The target is an excisionase-family DNA binding domain from Roseovarius.

Target sequence: MMNSKRKKVFFSIKEVADTLGVNERTVRRWITVGDLSGHRVGRQWRISLQDIEAFLSERYSRAHATSAKVLFWNV

Starting nanobody, numbered sequentially and not by an antibody scheme: EVQLLESGGGLVQPGGSLRLSCAASGRTFSGLLMAWFRQAPGKERELVSEILLFGSTKYADSVKGRFTISRDNSKNTLYLQMNSLKPEDTAVYYCNAFRFTDDGVDEYWGQGTLVTVSS

In silico complex, binder last:
Amino acid sequence: MMNSKRKKVFFSIKEVADTLGVNERTVRRWITVGDLSGHRVGRQWRISLQDIEAFLSERYSRAHATSAKVLFWNV
Amino acid sequence: EVQLLESGGGLVQPGGSLRLSCAASGRTFSGLLMAWFRQAPGKERELVSEILLFGSTKYADSVKGRFTISRDNSKNTLYLQMNSLKPEDTAVYYCNAFRFTDDGVDEYWGQGTLVTVSS
Repeated sequence: MMNSKRKKVFFSIKEVADTLGVNERTVRRWITVGDLSGHRVGRQWRISLQDIEAFLSERYSRAHATSAKVLFWNV
Repeated sequence: EVQLLESGGGLVQPGGSLRLSCAASGRTFSGLLMAWFRQAPGKERELVSEILLFGSTKYADSVKGRFTISRDNSKNTLYLQMNSLKPEDTAVYYCNAFRFTDDGVDEYWGQGTLVTVSS
């Protein structure tokens, strides 16, 4: 049985930028090139927590892809 | 530039506890992925625990239930509470931080702190 949890549903571009410490233009570029998923609702972008986590997970995986890469960075 | 400084390592007997700290100097690290890694002699560095952007935590199976990761954003400090320590936990423990930039990502490593669990 799955527990229902209340979660923060959506983030604006500004909220994502502020959270990640980047410019809003960078977040817009990520959306434009397809790295970060989101939906346009009226005049606002809505980016879900799941969208952000998928984006972070993919980039985190690249940074830590293999033990060899981790060992290389330890040198 | 962010500098990461680990502390809290030392010699402890099996079943003992230690708390590791990782202080970040310079910029705030709210919104970062942060993690602890460890490397035992002759072995590859392995992920021990991570704390995700919105506070959820993950642990290696070998430390689940014994180790607790936490962070205090007001002090820019990451913690690892290590309980019920075993000889196989002996390693150099490294703090890791992953910061997004407009051009990509930056990754930071501390110098490490030695934990020795010995009877």

All structures and effects described here are computed, and none has been measured by experiment.

Q: Is G to L at position 104, in the binder's CDR3, a neutral change for binding?

A: No, it is predicted to be detrimental. Neither the starting design nor this variant settles into a reliable position on the target, so contacts cannot explain the loss. The start remains the working design.

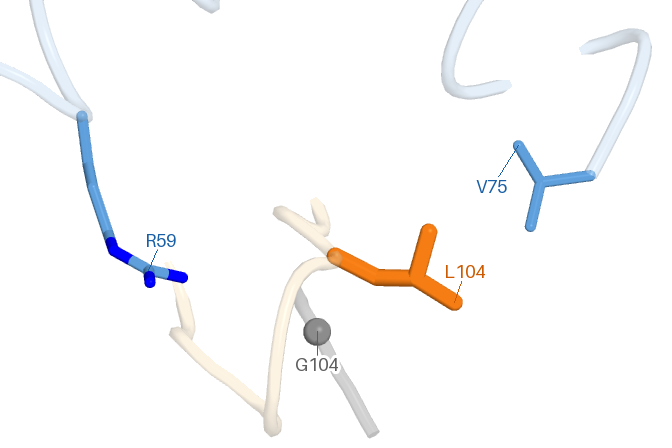
G to L at binder position 104 with target R59 and V75, showing the old side chain in gray, the new in orange and target residues in blue. Only one of the repeated predictions is pictured each time, with dashes for its possible hydrogen bonds; the text counts only contacts that most of the models share.

Q: Does E to Q at position 107, in CDR3, make this a better binder?

A: No, it is predicted to be about the same. Q107 hydrogen-bonds to target S67, whereas the working design has no dependable placement. That bond brings no clear gain, and E107 stays.

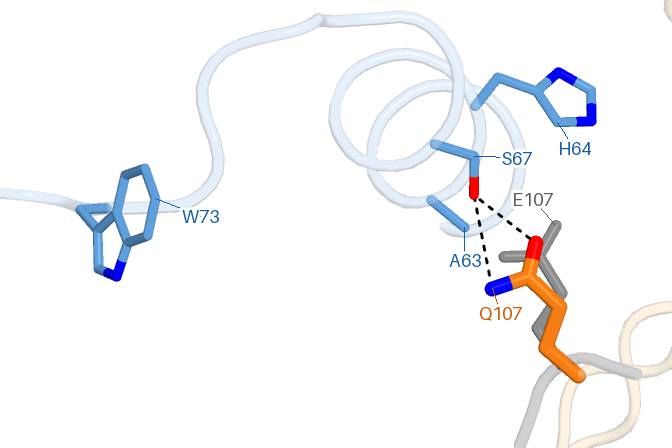
E to Q at position 107, with target A63, H64, S67 and W73.

Q: Can you tell me if G to Q at position 31, in CDR1, compromises binding?

A: It doesn't; it strengthens predicted binding. The nanobody now has a defined pose, with Q31 resting against target L20. Glycine has no side chain to offer that leucine, so the added surface may help anchor the loop. Q31 joins the working design.

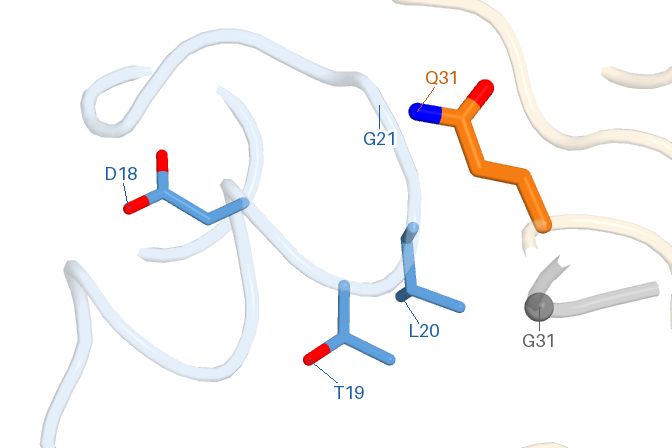
G to Q at position 31, with target D18, T19, L20 and G21.

Q: Might the variant with K to E at position 58, in CDR2, bind more poorly?

A: Yes, poorer binding is expected. K58 hydrogen-bonds to target S57, while E58 finds no lasting partner and the pose shifts. Besides losing that bond, the edit may bring an unwelcome negative charge toward target E53, on the same helix. K58 stays.

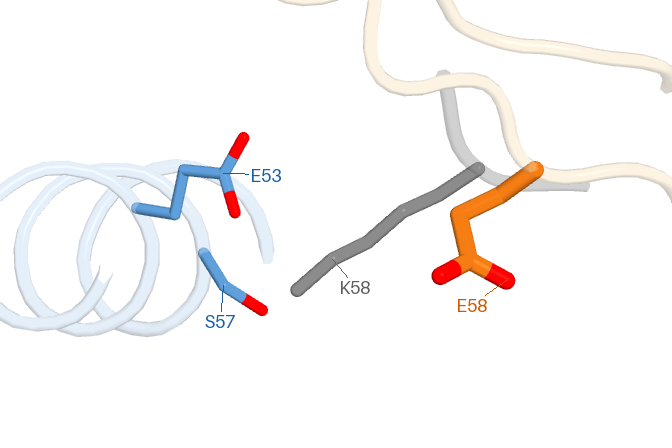
K to E at position 58, with target E53 and S57.

Q: Is the effect of L to I at position 33, in CDR1, positive, negative or null?

A: Essentially null for predicted affinity. Both side chains lie against target L56 and Y60, so either hydrophobic shape seems to serve. Backbone hydrogen bonds from binder residues 33 and 34 to Y60 disappear at no evident cost. L33 is kept.

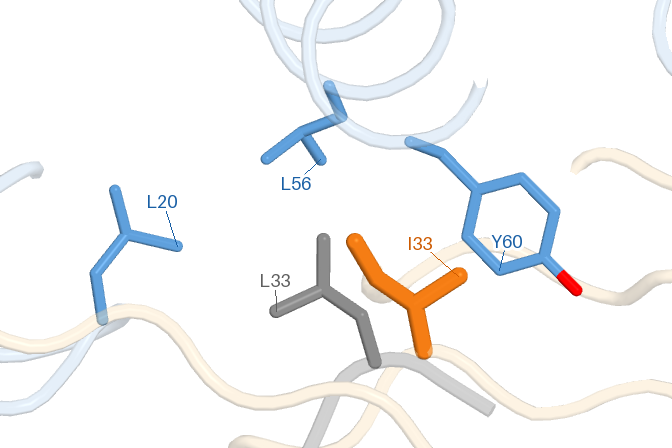
L to I at position 33, with target L20, L56 and Y60.

Q: Could you let me know whether Q to N at position 31 is likely to hurt the interaction?

A: No, the predicted interaction stays much the same. The shorter amide still reaches target L20, suggesting that the exact length matters little. The working design keeps Q31.

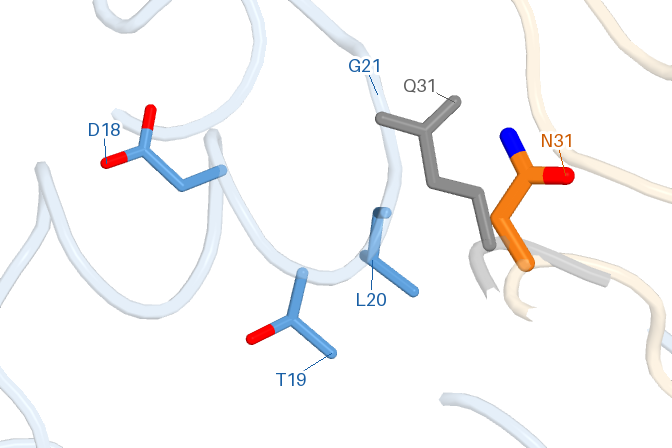
Q to N at position 31, with target D18, T19, L20 and G21.

Q: Is L to P at position 53, in CDR2, neutral as far as binding goes?

A: No, it is predicted to be beneficial. L53 touches target T19 and L20, and P53 touches only L20, but the surroundings change too. Binder F54 gains target V16 and L20, and framework F37 meets target Y60. Meanwhile binder F100 leaves target L20 and W30, and binder M34 loses its backbone bond to Y60.

Proline restricts the backbone and may shape CDR2 so that F54 sits better among the target's hydrophobic residues. P53 is carried forward.

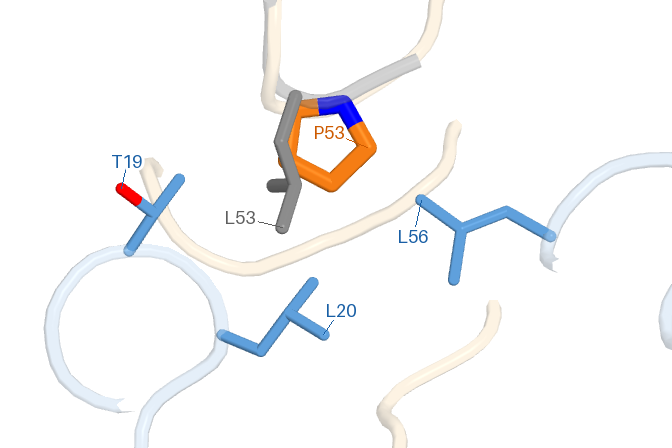
L to P at position 53, with target T19, L20 and L56.

Q: Does F to L at position 98, in CDR3, improve the binder?

A: No, the prediction is a worse one. Both residues contact target Y60 and A63, and the variant even adds contacts: binder A35 to Y60 through the backbone, binder L52 to target L56, and binder F100 to target W30. The contacts alone don't explain the loss, though a broad aromatic ring may fit beside Y60 better than leucine does. F98 stays.

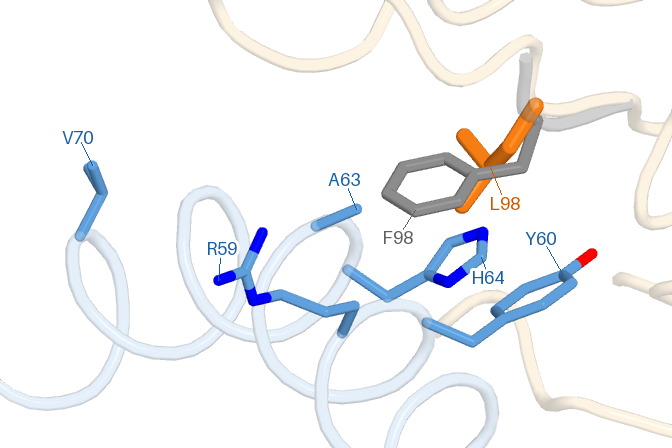
F to L at position 98, with target R59, Y60, A63, H64 and V70.

Q: Can you tell me if Q to R at position 31 weakens binding?

A: No, predicted binding is intact and about the same. Arginine lies against target L20 and G21 just as glutamine now does, and binder P53 picks up target L56. With Q, N and R performing alike, this spot seems to value having a side chain more than a particular charge. Q31 remains.

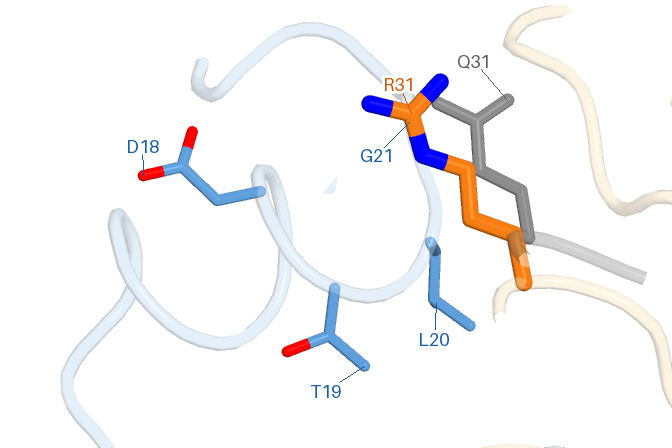
Q to R at position 31, with target D18, T19, L20 and G21.

Q: Might E to V at position 107 be expected to make the nanobody bind more poorly?

A: Yes, it should bind less well. In the current pose E107 hydrogen-bonds to target H64. Valine's side chain cannot do that and only grazes target A63 and S67, so the missing polar group is the likely cause. The edit is dropped.

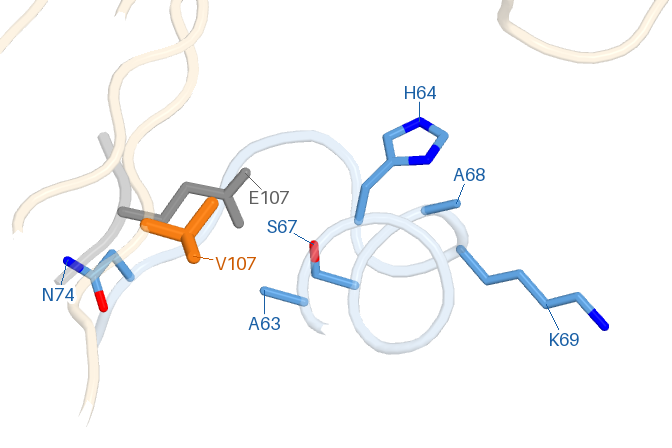
E to V at position 107, with target A63, H64, S67, A68, K69 and N74.

Q: Is the effect on affinity of S to D at position 56, in CDR2, positive, negative or null?

A: Strongly negative, as modelled. Binder S56 nestles against target E53 and hydrogen-bonds to it. Aspartate replaces that hydroxyl with a negative charge close to the glutamate, probably turning attraction into repulsion. A new contact between binder L52 and target L56 does not compensate, and S56 stays.

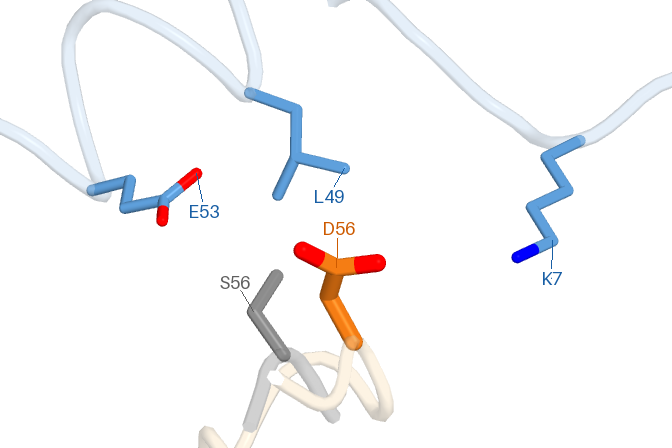
S to D at position 56, with target K7, L49 and E53.

Q: Would you mind telling me whether D to R at position 103, in CDR3, is likely to hurt?

A: No, the computed interaction is about the same. Neither residue keeps in touch with the target, which may be why reversing the charge is tolerated. Binder F98 gains target H64 with no overall benefit. D103 is retained.

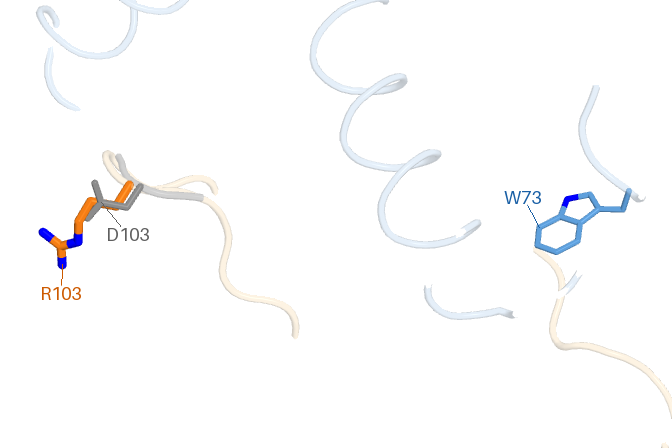
D to R at position 103, with target W73.

Q: Is G to V at position 104 a neutral change for binding?

A: No, it is predicted to be very detrimental. Neither residue holds a target contact, and binder L52 and F98 actually gain target L56 and H64 respectively, so contacts do not account for it. Since leucine also fared worse here, CDR3 may need a backbone turn that glycine makes most easily. G104 stays.

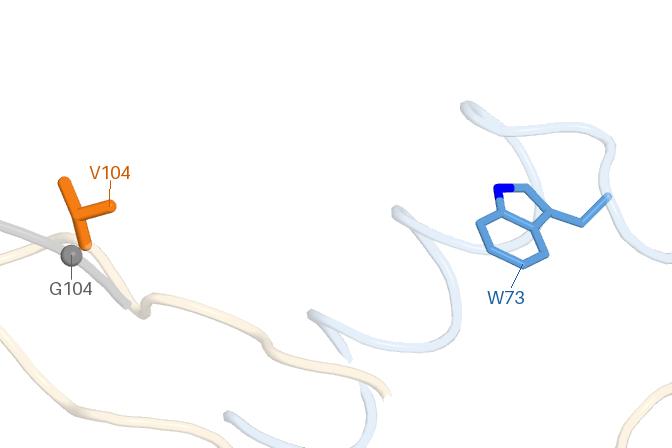
G to V at position 104, with target W73.

Q: Does D to F at position 102, in CDR3, make this a better binder?

A: No, a far worse one is predicted. D102 sits against target N23 and hydrogen-bonds to its backbone and to target T26, while its own backbone bonds to target R29. Phenylalanine leans on T26 and R29 and makes a backbone bond to target W30, but its ring cannot replace the carboxylate's bonds.

Binder S56 also loses its close fit with target E53, and binder N96 its bond to target Y60, although binder F98 gains target H64. D102 appears to be a polar anchor that steadies the wider interface, and it is kept.

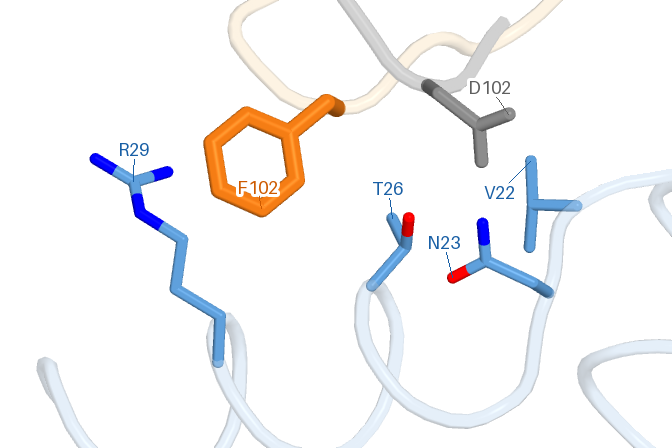
D to F at position 102, with target V22, N23, T26 and R29.

Q: Can you tell me if V to L at position 105, in CDR3, compromises binding?

A: Yes, predicted binding is compromised. V105 has no persistent target contact, and leucine merely brushes target R59 and A63. Binder F98 gains target H64 and binder F100 gains target W30, so the contacts leave the decline unexplained. Valine may suit the loop's shape better, and it stays.

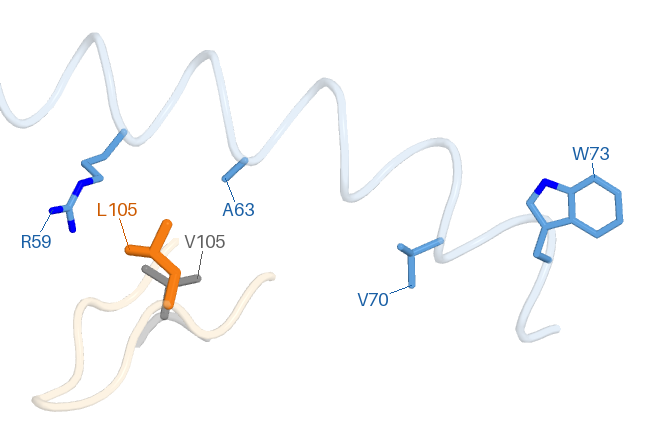
V to L at position 105, with target R59, A63, V70 and W73.

Q: Might the variant with T to L at position 101, in CDR3, bind more poorly?

A: No, binding is expected to be similar. Both residues only skim target V22, T26 and W30, so the extra hydrophobic bulk seems to find little to grip. Binder L52 gains target L56 without changing the outcome. T101 remains.

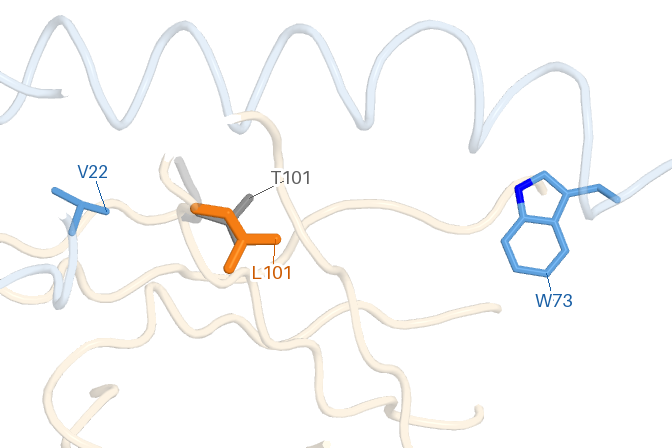
T to L at position 101, with target V22 and W73.

Q: Is the effect of F to Y at position 54, in CDR2, positive, negative or null?

A: About null for predicted affinity. F54 sits in a largely hydrophobic patch formed by target F11, V16, T19, L20, L49, I52 and L56. Tyrosine gives up V16 and L20, adds target E53 and keeps the rest, while binder P53 gains target L56. The patch seems to accept either ring, and F54 is kept.

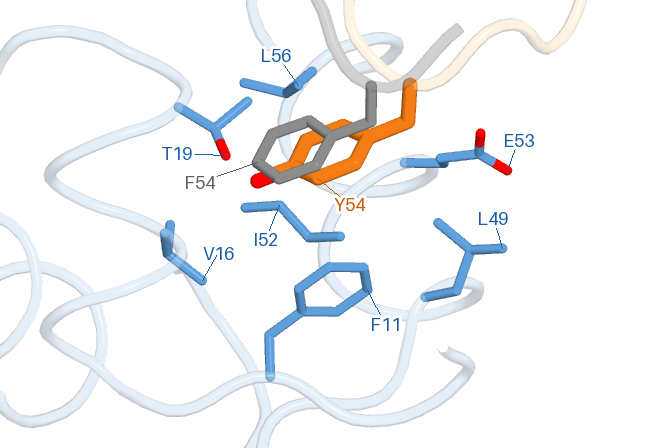
F to Y at position 54, with target F11, V16, T19, L49, I52, E53 and L56.

Q: Could you let me know whether E to D at position 107 is likely to hurt the interaction?

A: No, it is predicted to help. Aspartate keeps the hydrogen bond to target H64 and also fits against that histidine, as does binder F98. The shorter side chain may allow a closer approach while preserving the polar group that valine lacks. D107 enters the working design.

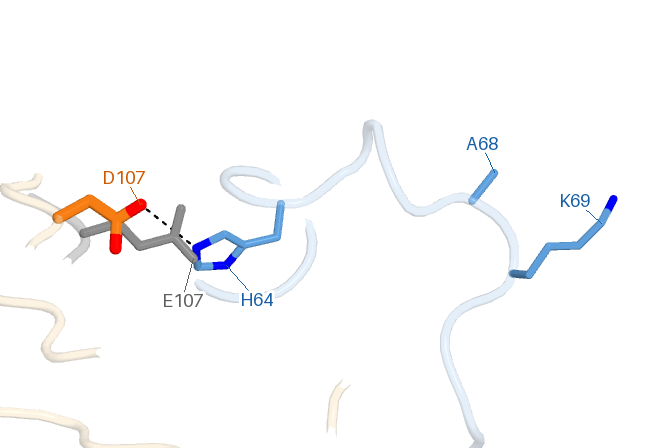
E to D at position 107, with target H64, A68 and K69.

The best design overall carries Q31, P53 and D107. It is predicted to bind far better than the start, though its modelled interface is only moderately certain.

Final sequence: EVQLLESGGGLVQPGGSLRLSCAASGRTFSQLLMAWFRQAPGKERELVSEILPFGSTKYADSVKGRFTISRDNSKNTLYLQMNSLKPEDTAVYYCNAFRFTDDGVDDYWGQGTLVTVSS

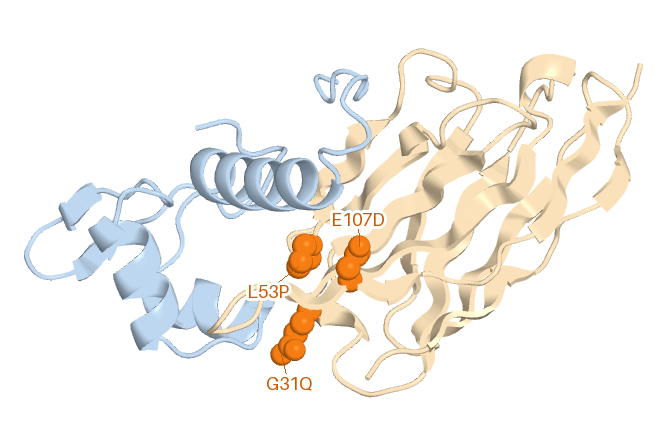
The final complex, with the target in pale blue, the binder in pale orange and the side chains that differ from the start as orange spheres.

Against this target, the predictions favor an aromatic ring at binder position 54 in the hydrophobic patch around target V16, L20 and L56, with proline before it and Q, N or R at 31 beside L20. Around target Y60 and H64, they favor F98 over leucine and accept L or I at 33, with binder A35, F37, N96 and W109 completing that surface.

The favored polar partners are binder S56 for target E53, K58 for target S57, D102 for target N23 and T26, and a short acidic D107 for target H64. The predictions disfavor negative charge at binder 56 or 58, hydrophobic replacements at 102 or 107, and added bulk at 104 or 105, even though those two make little contact with the target.